The target is a PRD domain-containing protein, and the site in question is a largely helical surface that mixes hydrophobic side chains with charged ones. The binder is a nanobody, numbered here sequentially along its chain rather than by an antibody scheme. All structures and binding outcomes below are computed predictions, not laboratory measurements.

Target sequence: MRRTVMDDQLALRIQLFREGGQVKPEVADFVAAELAALEAEGHLVTEATAAMLTSHLMMAVGRLLNGEPIEQFLTDDQVAAELADHPEAVVRARAVAARAERELGAALPESEINFLGMHLAVLARHSPPAATS

Starting nanobody: QVQLQESGGGLVQAGGSLRLSCAASRSDFITYEDNWYRQPPGMQRELVATIAGNDFTLYADSVKGRFTISRDRARNTVYLQMNSLKPEDTGVYYCNADMHTPESLMPQQYWGQGTQVTVSS

Predicted starting complex, target first:
């Protein structure tokens, strides 16, 4: 089992969002748990690799719980096309979204799930290389 | 692609002020977040300040109240105003942006080259 202690800088980012009033504690806890799960799966989860994934997920869930969801981005068709090459990231994004709905009542719109998928694809690219594919 | 160019670093006495600038080479990107990091001598790089796309700002506790991050969208520039500087603020300061261009929607991080800030007591 590899180390499971969250990167100090990434943990600080979450703490600052919570203490700054941008996200509720339950959203911060949810995001921290999701990052820990990604690290347990073998991803490299640090400030360098996951700062934007962390901020995006906190803000997306926070916007939704505040009644201010972003339902559609101008680039949604292009995002879907780019995600076609990253099926594992899409699967992970939908799993995260399903947990957000169950645990927080946050039913993320498709556009936010797709952008989460983009950030997860970036995370996978920065993680330790797998055996030959 | 996007290039980030830092300026404004230098040598300053404790208690003094500096303003760092980070200019982007294009105006047609979509920014998710702009950050300032610093690397003190012999230490790992650390987050100093963040400004999100909705202009929400965050600061490390060590700089809160003394540093201000801001953005000028017309000039494609992010600033770090540093007041009441202390010797502990010495380090190389890097700007960082997570963004994409119209050509590709995959988010990418862009880094400046770093600018030295030295605070003498």

In the starting model, Glu33 of the binder's CDR1 formed a salt bridge with target Arg13, and framework Tyr37 hydrogen-bonded to target Glu47. CDR2 lay against the target's Leu16, Phe17 and Gln22, while CDR3 covered its Met52, Glu82, Met118 and His119.

The first candidate changed Thr50 to Ser in CDR2, and binding probably deteriorated. Thr50 had only grazed target Arg13, yet with serine the complex could not be modelled reliably. So faint a contact does not explain the loss, though the missing methyl group may have supported the nanobody's own structure.

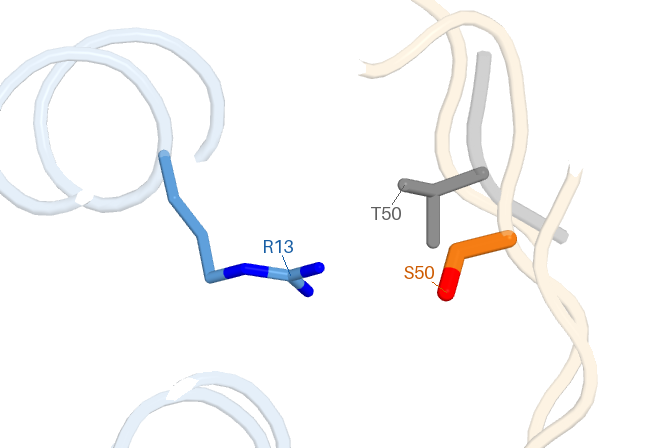
Thr50 to Ser near target Arg13, with the old side chain gray, the new one orange and target residues blue. These views use one predicted model apiece and draw its polar contacts as dashes; the text goes by what most predictions agree on, which may be fewer bonds.

The binder bearing Asp98 to Pro, in CDR3, was predicted to stick less well than the best design so far, still the starting sequence. Asp98 had rested against target Met52, whereas the mutant found no convincing placement. Proline restricts the backbone and lacks an amide hydrogen, so it may have distorted the base of the loop.

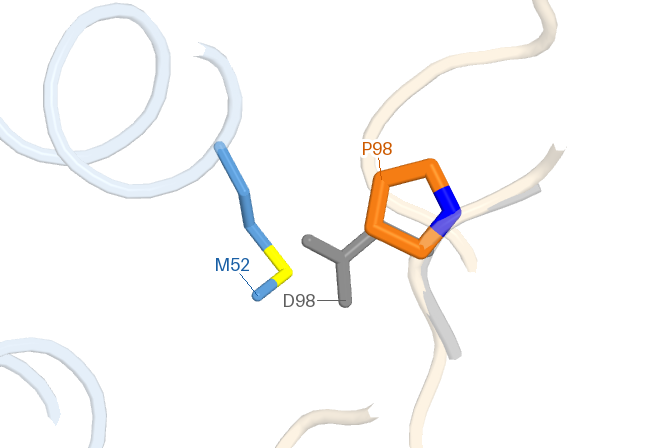
Asp98 to Pro, shown with target Met52.

Predicted affinity after Ala52 to Leu, in CDR2, stood far above that of the best design so far. The alanine had made no lasting contact, but leucine reached the target's Phe17 and Met59. The likely explanation is that the longer side chain filled vacant space and buried hydrophobic surface on both partners. Leu52 was carried forward.

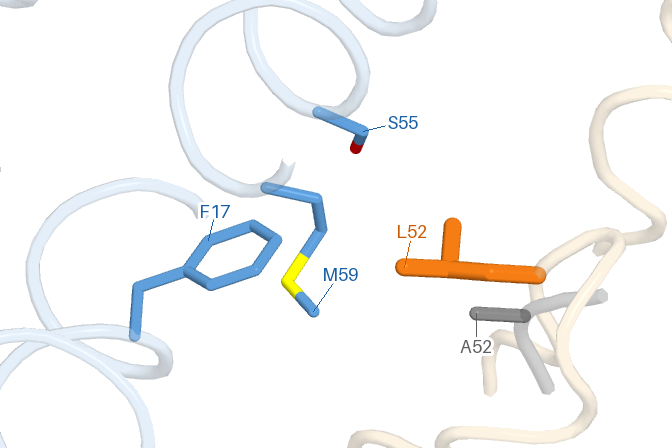
Ala52 to Leu beside target Phe17, Ser55 and Met59.

For the Leu58 to Lys variant, also in CDR2, binding probably deteriorated sharply. Leu58 had leaned on target Phe17, and with lysine no dependable binding mode emerged. Covering that ring with lysine would presumably mean stripping water from a charged group.

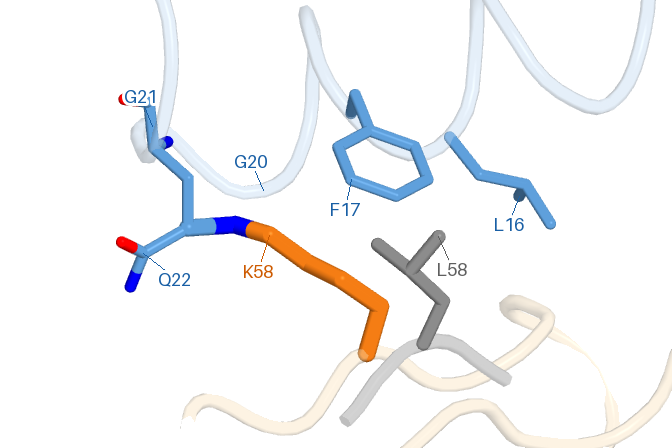
Leu58 to Lys among target Leu16, Phe17 and Gln22.

The binder bearing both Phe56 to Asn in CDR2 and Pro107 to Leu in CDR3 was expected to stick about as well as the best design so far. Phe56 had touched target Gln22 and Met59; asparagine gave up Met59 but hydrogen-bonded to Gln22. Leu107 kept the proline's contact with target His119 and exchanged Met118 for Phe115. The binder's Leu52 and Leu58 also gained contact with Gln22. The mutations may each have been neutral or may have cancelled out, and neither was kept.

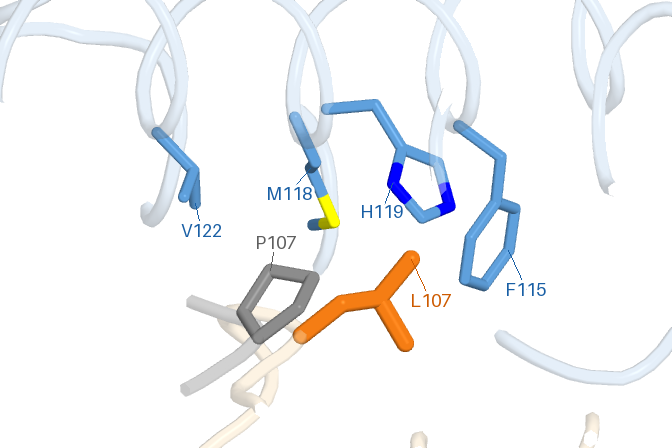
Pro107 to Leu with target Phe115, Met118, His119 and Val122.

Computed affinity after His100 to Met, in CDR3, fell far below that of the best design so far. Both side chains lay against target Leu74, so the contacts leave the drop unexplained. The flat, polar ring may have shaped the loop in a way that flexible methionine could not.

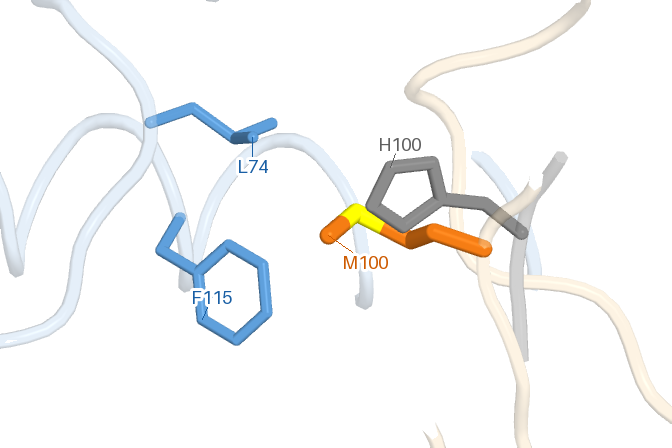
His100 to Met next to target Leu74 and Phe115.

With Leu58 to Tyr, binding probably became much weaker. In place of the leucine's contact with target Phe17, there was no trustworthy model of the complex. An aromatic ring might seem a natural partner for phenylalanine, but taken with the lysine result, this suggested room only for something compact and nonpolar.

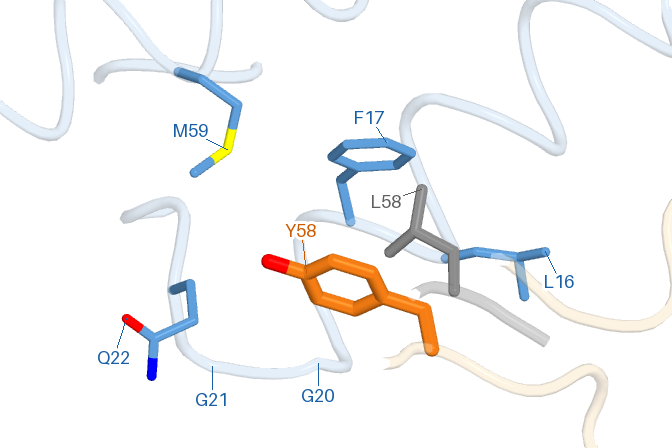
Leu58 to Tyr near target Leu16, Phe17, Gln22 and Met59.

The binder bearing Asn35 to Trp, in CDR1, was predicted to hold less well than the best design so far. Asn35 had hydrogen-bonded to target Arg13; tryptophan instead spread across Arg13, Leu16 and Phe17. The binder's framework Leu47 gained contacts with target Gln9 and Arg13, while its Gln109 lost a hydrogen bond to the backbone of target Ala48. The bulky ring may have shifted the binder, with the added contact failing to repay the lost polar pairing at Arg13.

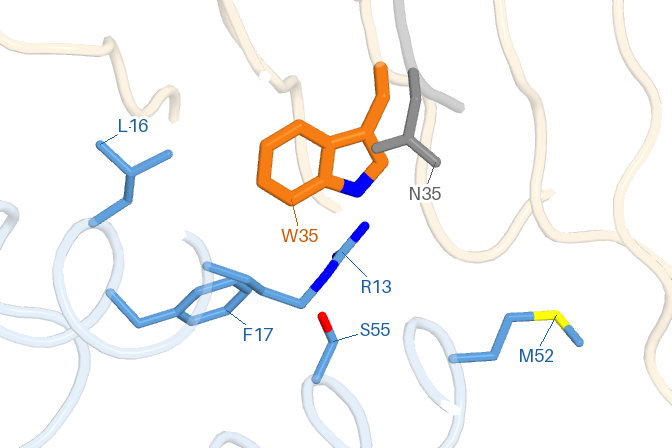
Asn35 to Trp against target Arg13, Leu16 and Phe17.

Modelled affinity after Phe56 to Arg stood above that of the best design so far. Arginine kept the contact with target Gln22, left Met59 and formed a salt bridge with Glu68. The binder's Leu58 gained target Gly20 and Gln22, and its Pro107 gained Phe115, although the bond from Gln109 to target Ala48 disappeared. Arginine plausibly suited this spot because its stem could lie along Gln22 while its charged tip reached the carboxylate. Arg56 was carried forward with Leu52.

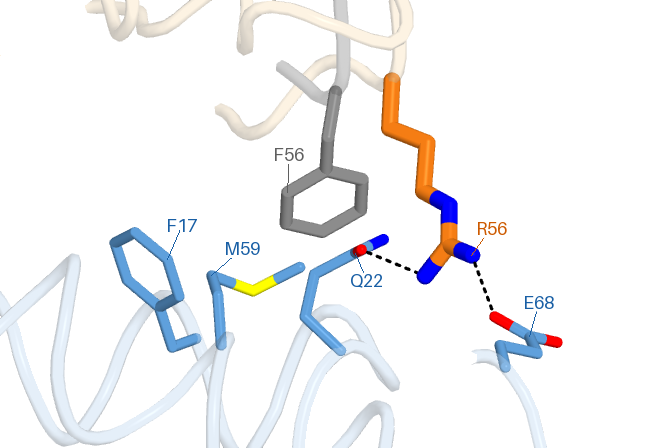
Phe56 to Arg with target Phe17, Gln22, Met59 and Glu68.

For the Tyr59 to Asn variant, in CDR2, binding probably stayed about the same. Either residue merely brushed target Leu16, so the position appeared to contribute little to the interface. Tyrosine was retained.

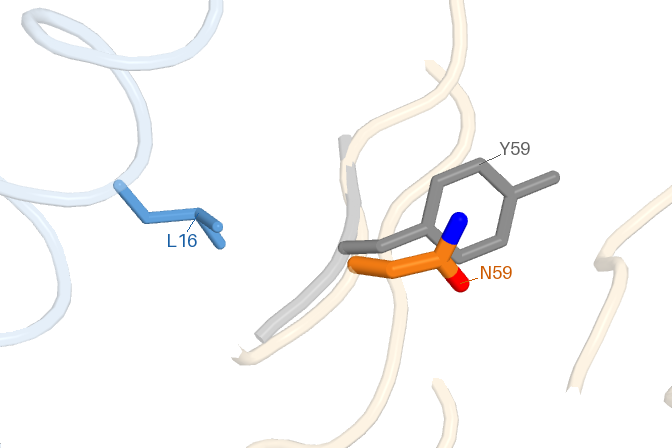
Tyr59 to Asn near target Leu16.

The binder bearing Leu58 to Glu was expected to stick far less well than the best design so far. Leucine had fitted against target Phe17, Gly20 and Gln22, whereas glutamate only skimmed those residues and Leu16. Elsewhere, the binder's Pro107 lost target Phe115 and its Gln109 regained the bond to Ala48. Both charges had now been unfavorable here, pointing to a need for nonpolar contact rather than a particular charge.

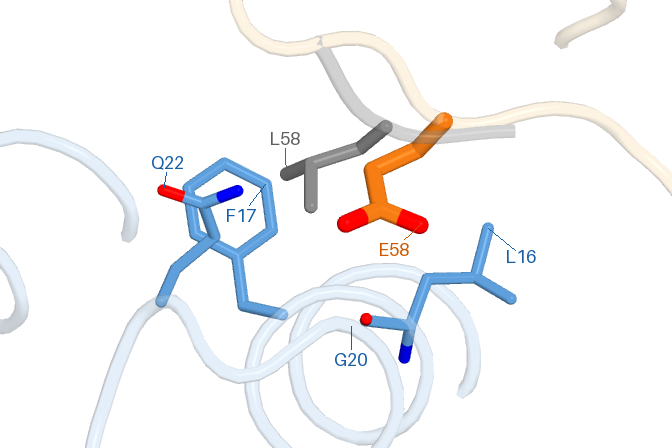
Leu58 to Glu beside target Leu16, Phe17, Gly20 and Gln22.

Predicted affinity after Leu52 to Lys in CDR2, together with Leu105 to Val in CDR3, lay far below that of the best design so far. Leu52 had covered target Phe17 and Met59, and Leu105 had lain along target Gln78 and Glu82; the double mutant could not be placed with confidence. A charge on the hydrophobic patch is a natural suspect, but the shorter valine may also have lost its reach, and this candidate could not separate the effects.

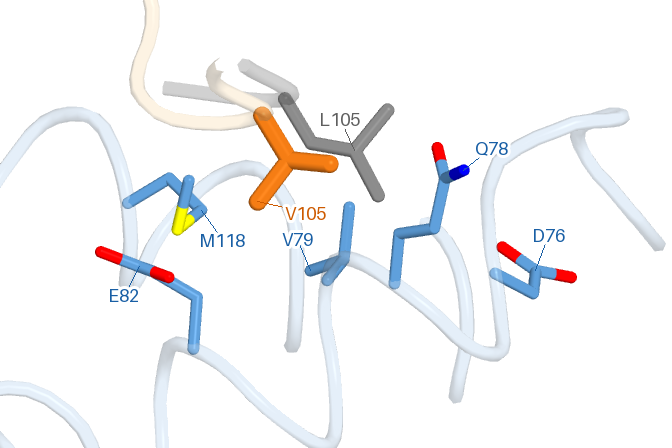
Leu105 to Val near target Gln78, Val79, Glu82 and Met118.

With Pro107 to Val, binding probably deteriorated greatly. Proline had met target Phe115, Met118 and His119; valine kept Phe115 and His119 but lost Met118, while the binder's Gln109 recovered its bond to target Ala48. Leucine had also lost Met118 without a net penalty, albeit alongside another mutation, so that contact is an incomplete explanation. Valine branches close to the backbone and may have fitted this part of the loop poorly.

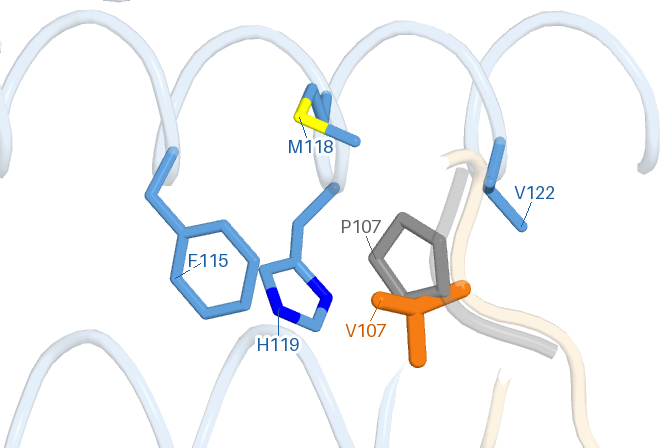
Pro107 to Val with target Phe115, Met118, His119 and Val122.

The binder bearing Arg56 to His and Leu58 to Val was predicted to stick about as well as the best design so far. Histidine lost the salt bridge to target Glu68 but hydrogen-bonded to Gln22. Valine held on to target Phe17, trading Gly20 and Gln22 for Leu16. In the framework, Gln44 picked up target Gln9 and Leu47 let go of target Leu16. The pair was not kept, but it fitted the idea that position 58 takes a compact aliphatic residue and showed that the Glu68 bridge could be spared in this combination.

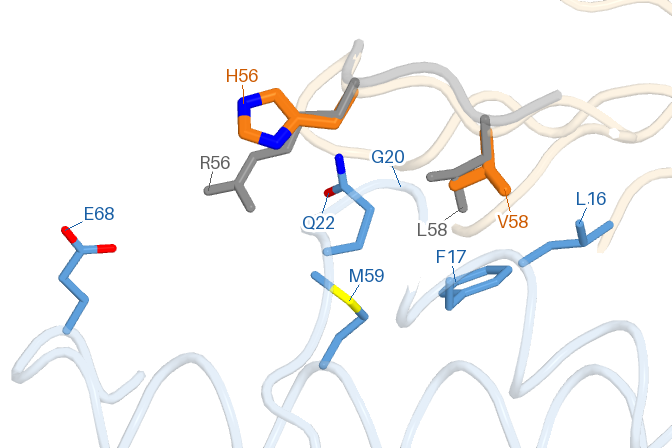
Arg56 to His and Leu58 to Val with target Leu16, Phe17, Gln22 and Glu68.

Computed affinity after Tyr32 to Asn in CDR1 and Asn54 to Asp in CDR2 stood above that of the best design so far. Tyr32 had rested on target Phe115, while asparagine made only glancing contact with Phe115 and His119. Asn54 had hardly reached target Met59, but aspartate formed a salt bridge with Arg63. The binder's Arg56 gained target Met59 and its Pro107 exchanged Phe115 for Val122, while its Leu47 and Leu58 lost target Leu16 and Gly20, respectively. The new charge pair is an attractive explanation, but neither mutation was tested alone. Both were kept.

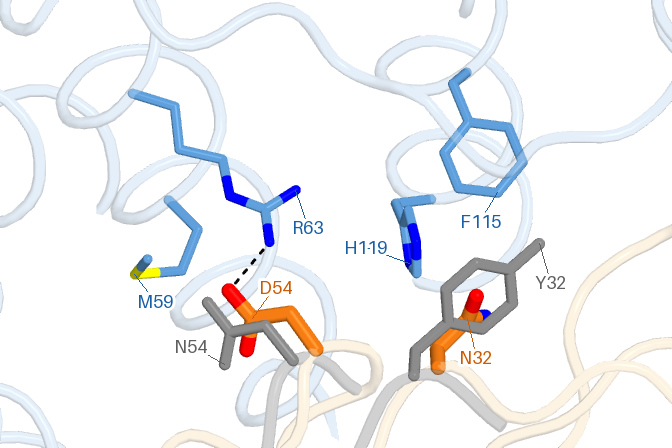
Tyr32 to Asn and Asn54 to Asp with target Met59, Arg63, Phe115 and His119.

That candidate was the best overall, carrying Tyr32 to Asn, Ala52 to Leu, Asn54 to Asp and Phe56 to Arg. Its interface was modelled with confidence, and it was predicted to bind far better than the starting nanobody.

Final nanobody: QVQLQESGGGLVQAGGSLRLSCAASRSDFITNEDNWYRQPPGMQRELVATILGDDRTLYADSVKGRFTISRDRARNTVYLQMNSLKPEDTGVYYCNADMHTPESLMPQQYWGQGTQVTVSS

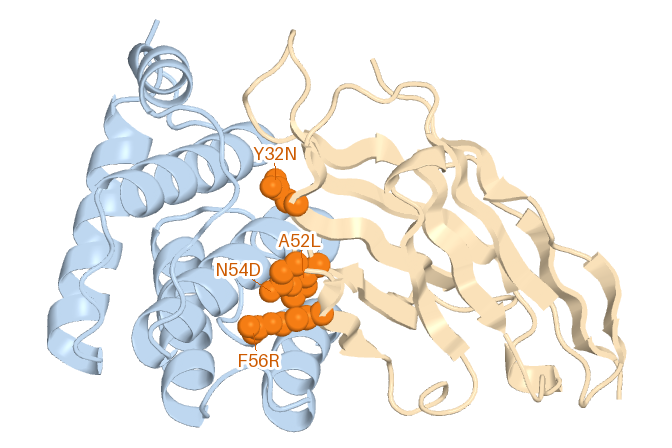
The whole final complex, with the target pale blue, the binder pale orange and the side chains that differ from the start as orange spheres.

For this target, the predictions favor aliphatic side chains around its Phe17 and Met59: leucine at binder position 52, and leucine or perhaps valine at 58. Beside that patch they favor complementary charges, with binder Arg56 reaching target Glu68 and, less certainly, binder Asp54 meeting target Arg63. The binder's Glu33 and Tyr37 supply polar contacts to target Arg13 and Glu47, though neither was varied. In CDR3, the models favor keeping His100 against target Leu74 and Pro107 against target Met118 and His119, with Leu105 and Met106 alongside near target Glu82. They disfavor charged or bulky aromatic residues at binder position 58, tryptophan at 35, serine at 50, proline at 98, methionine at 100, valine at 107, and the combination of lysine at 52 with valine at 105.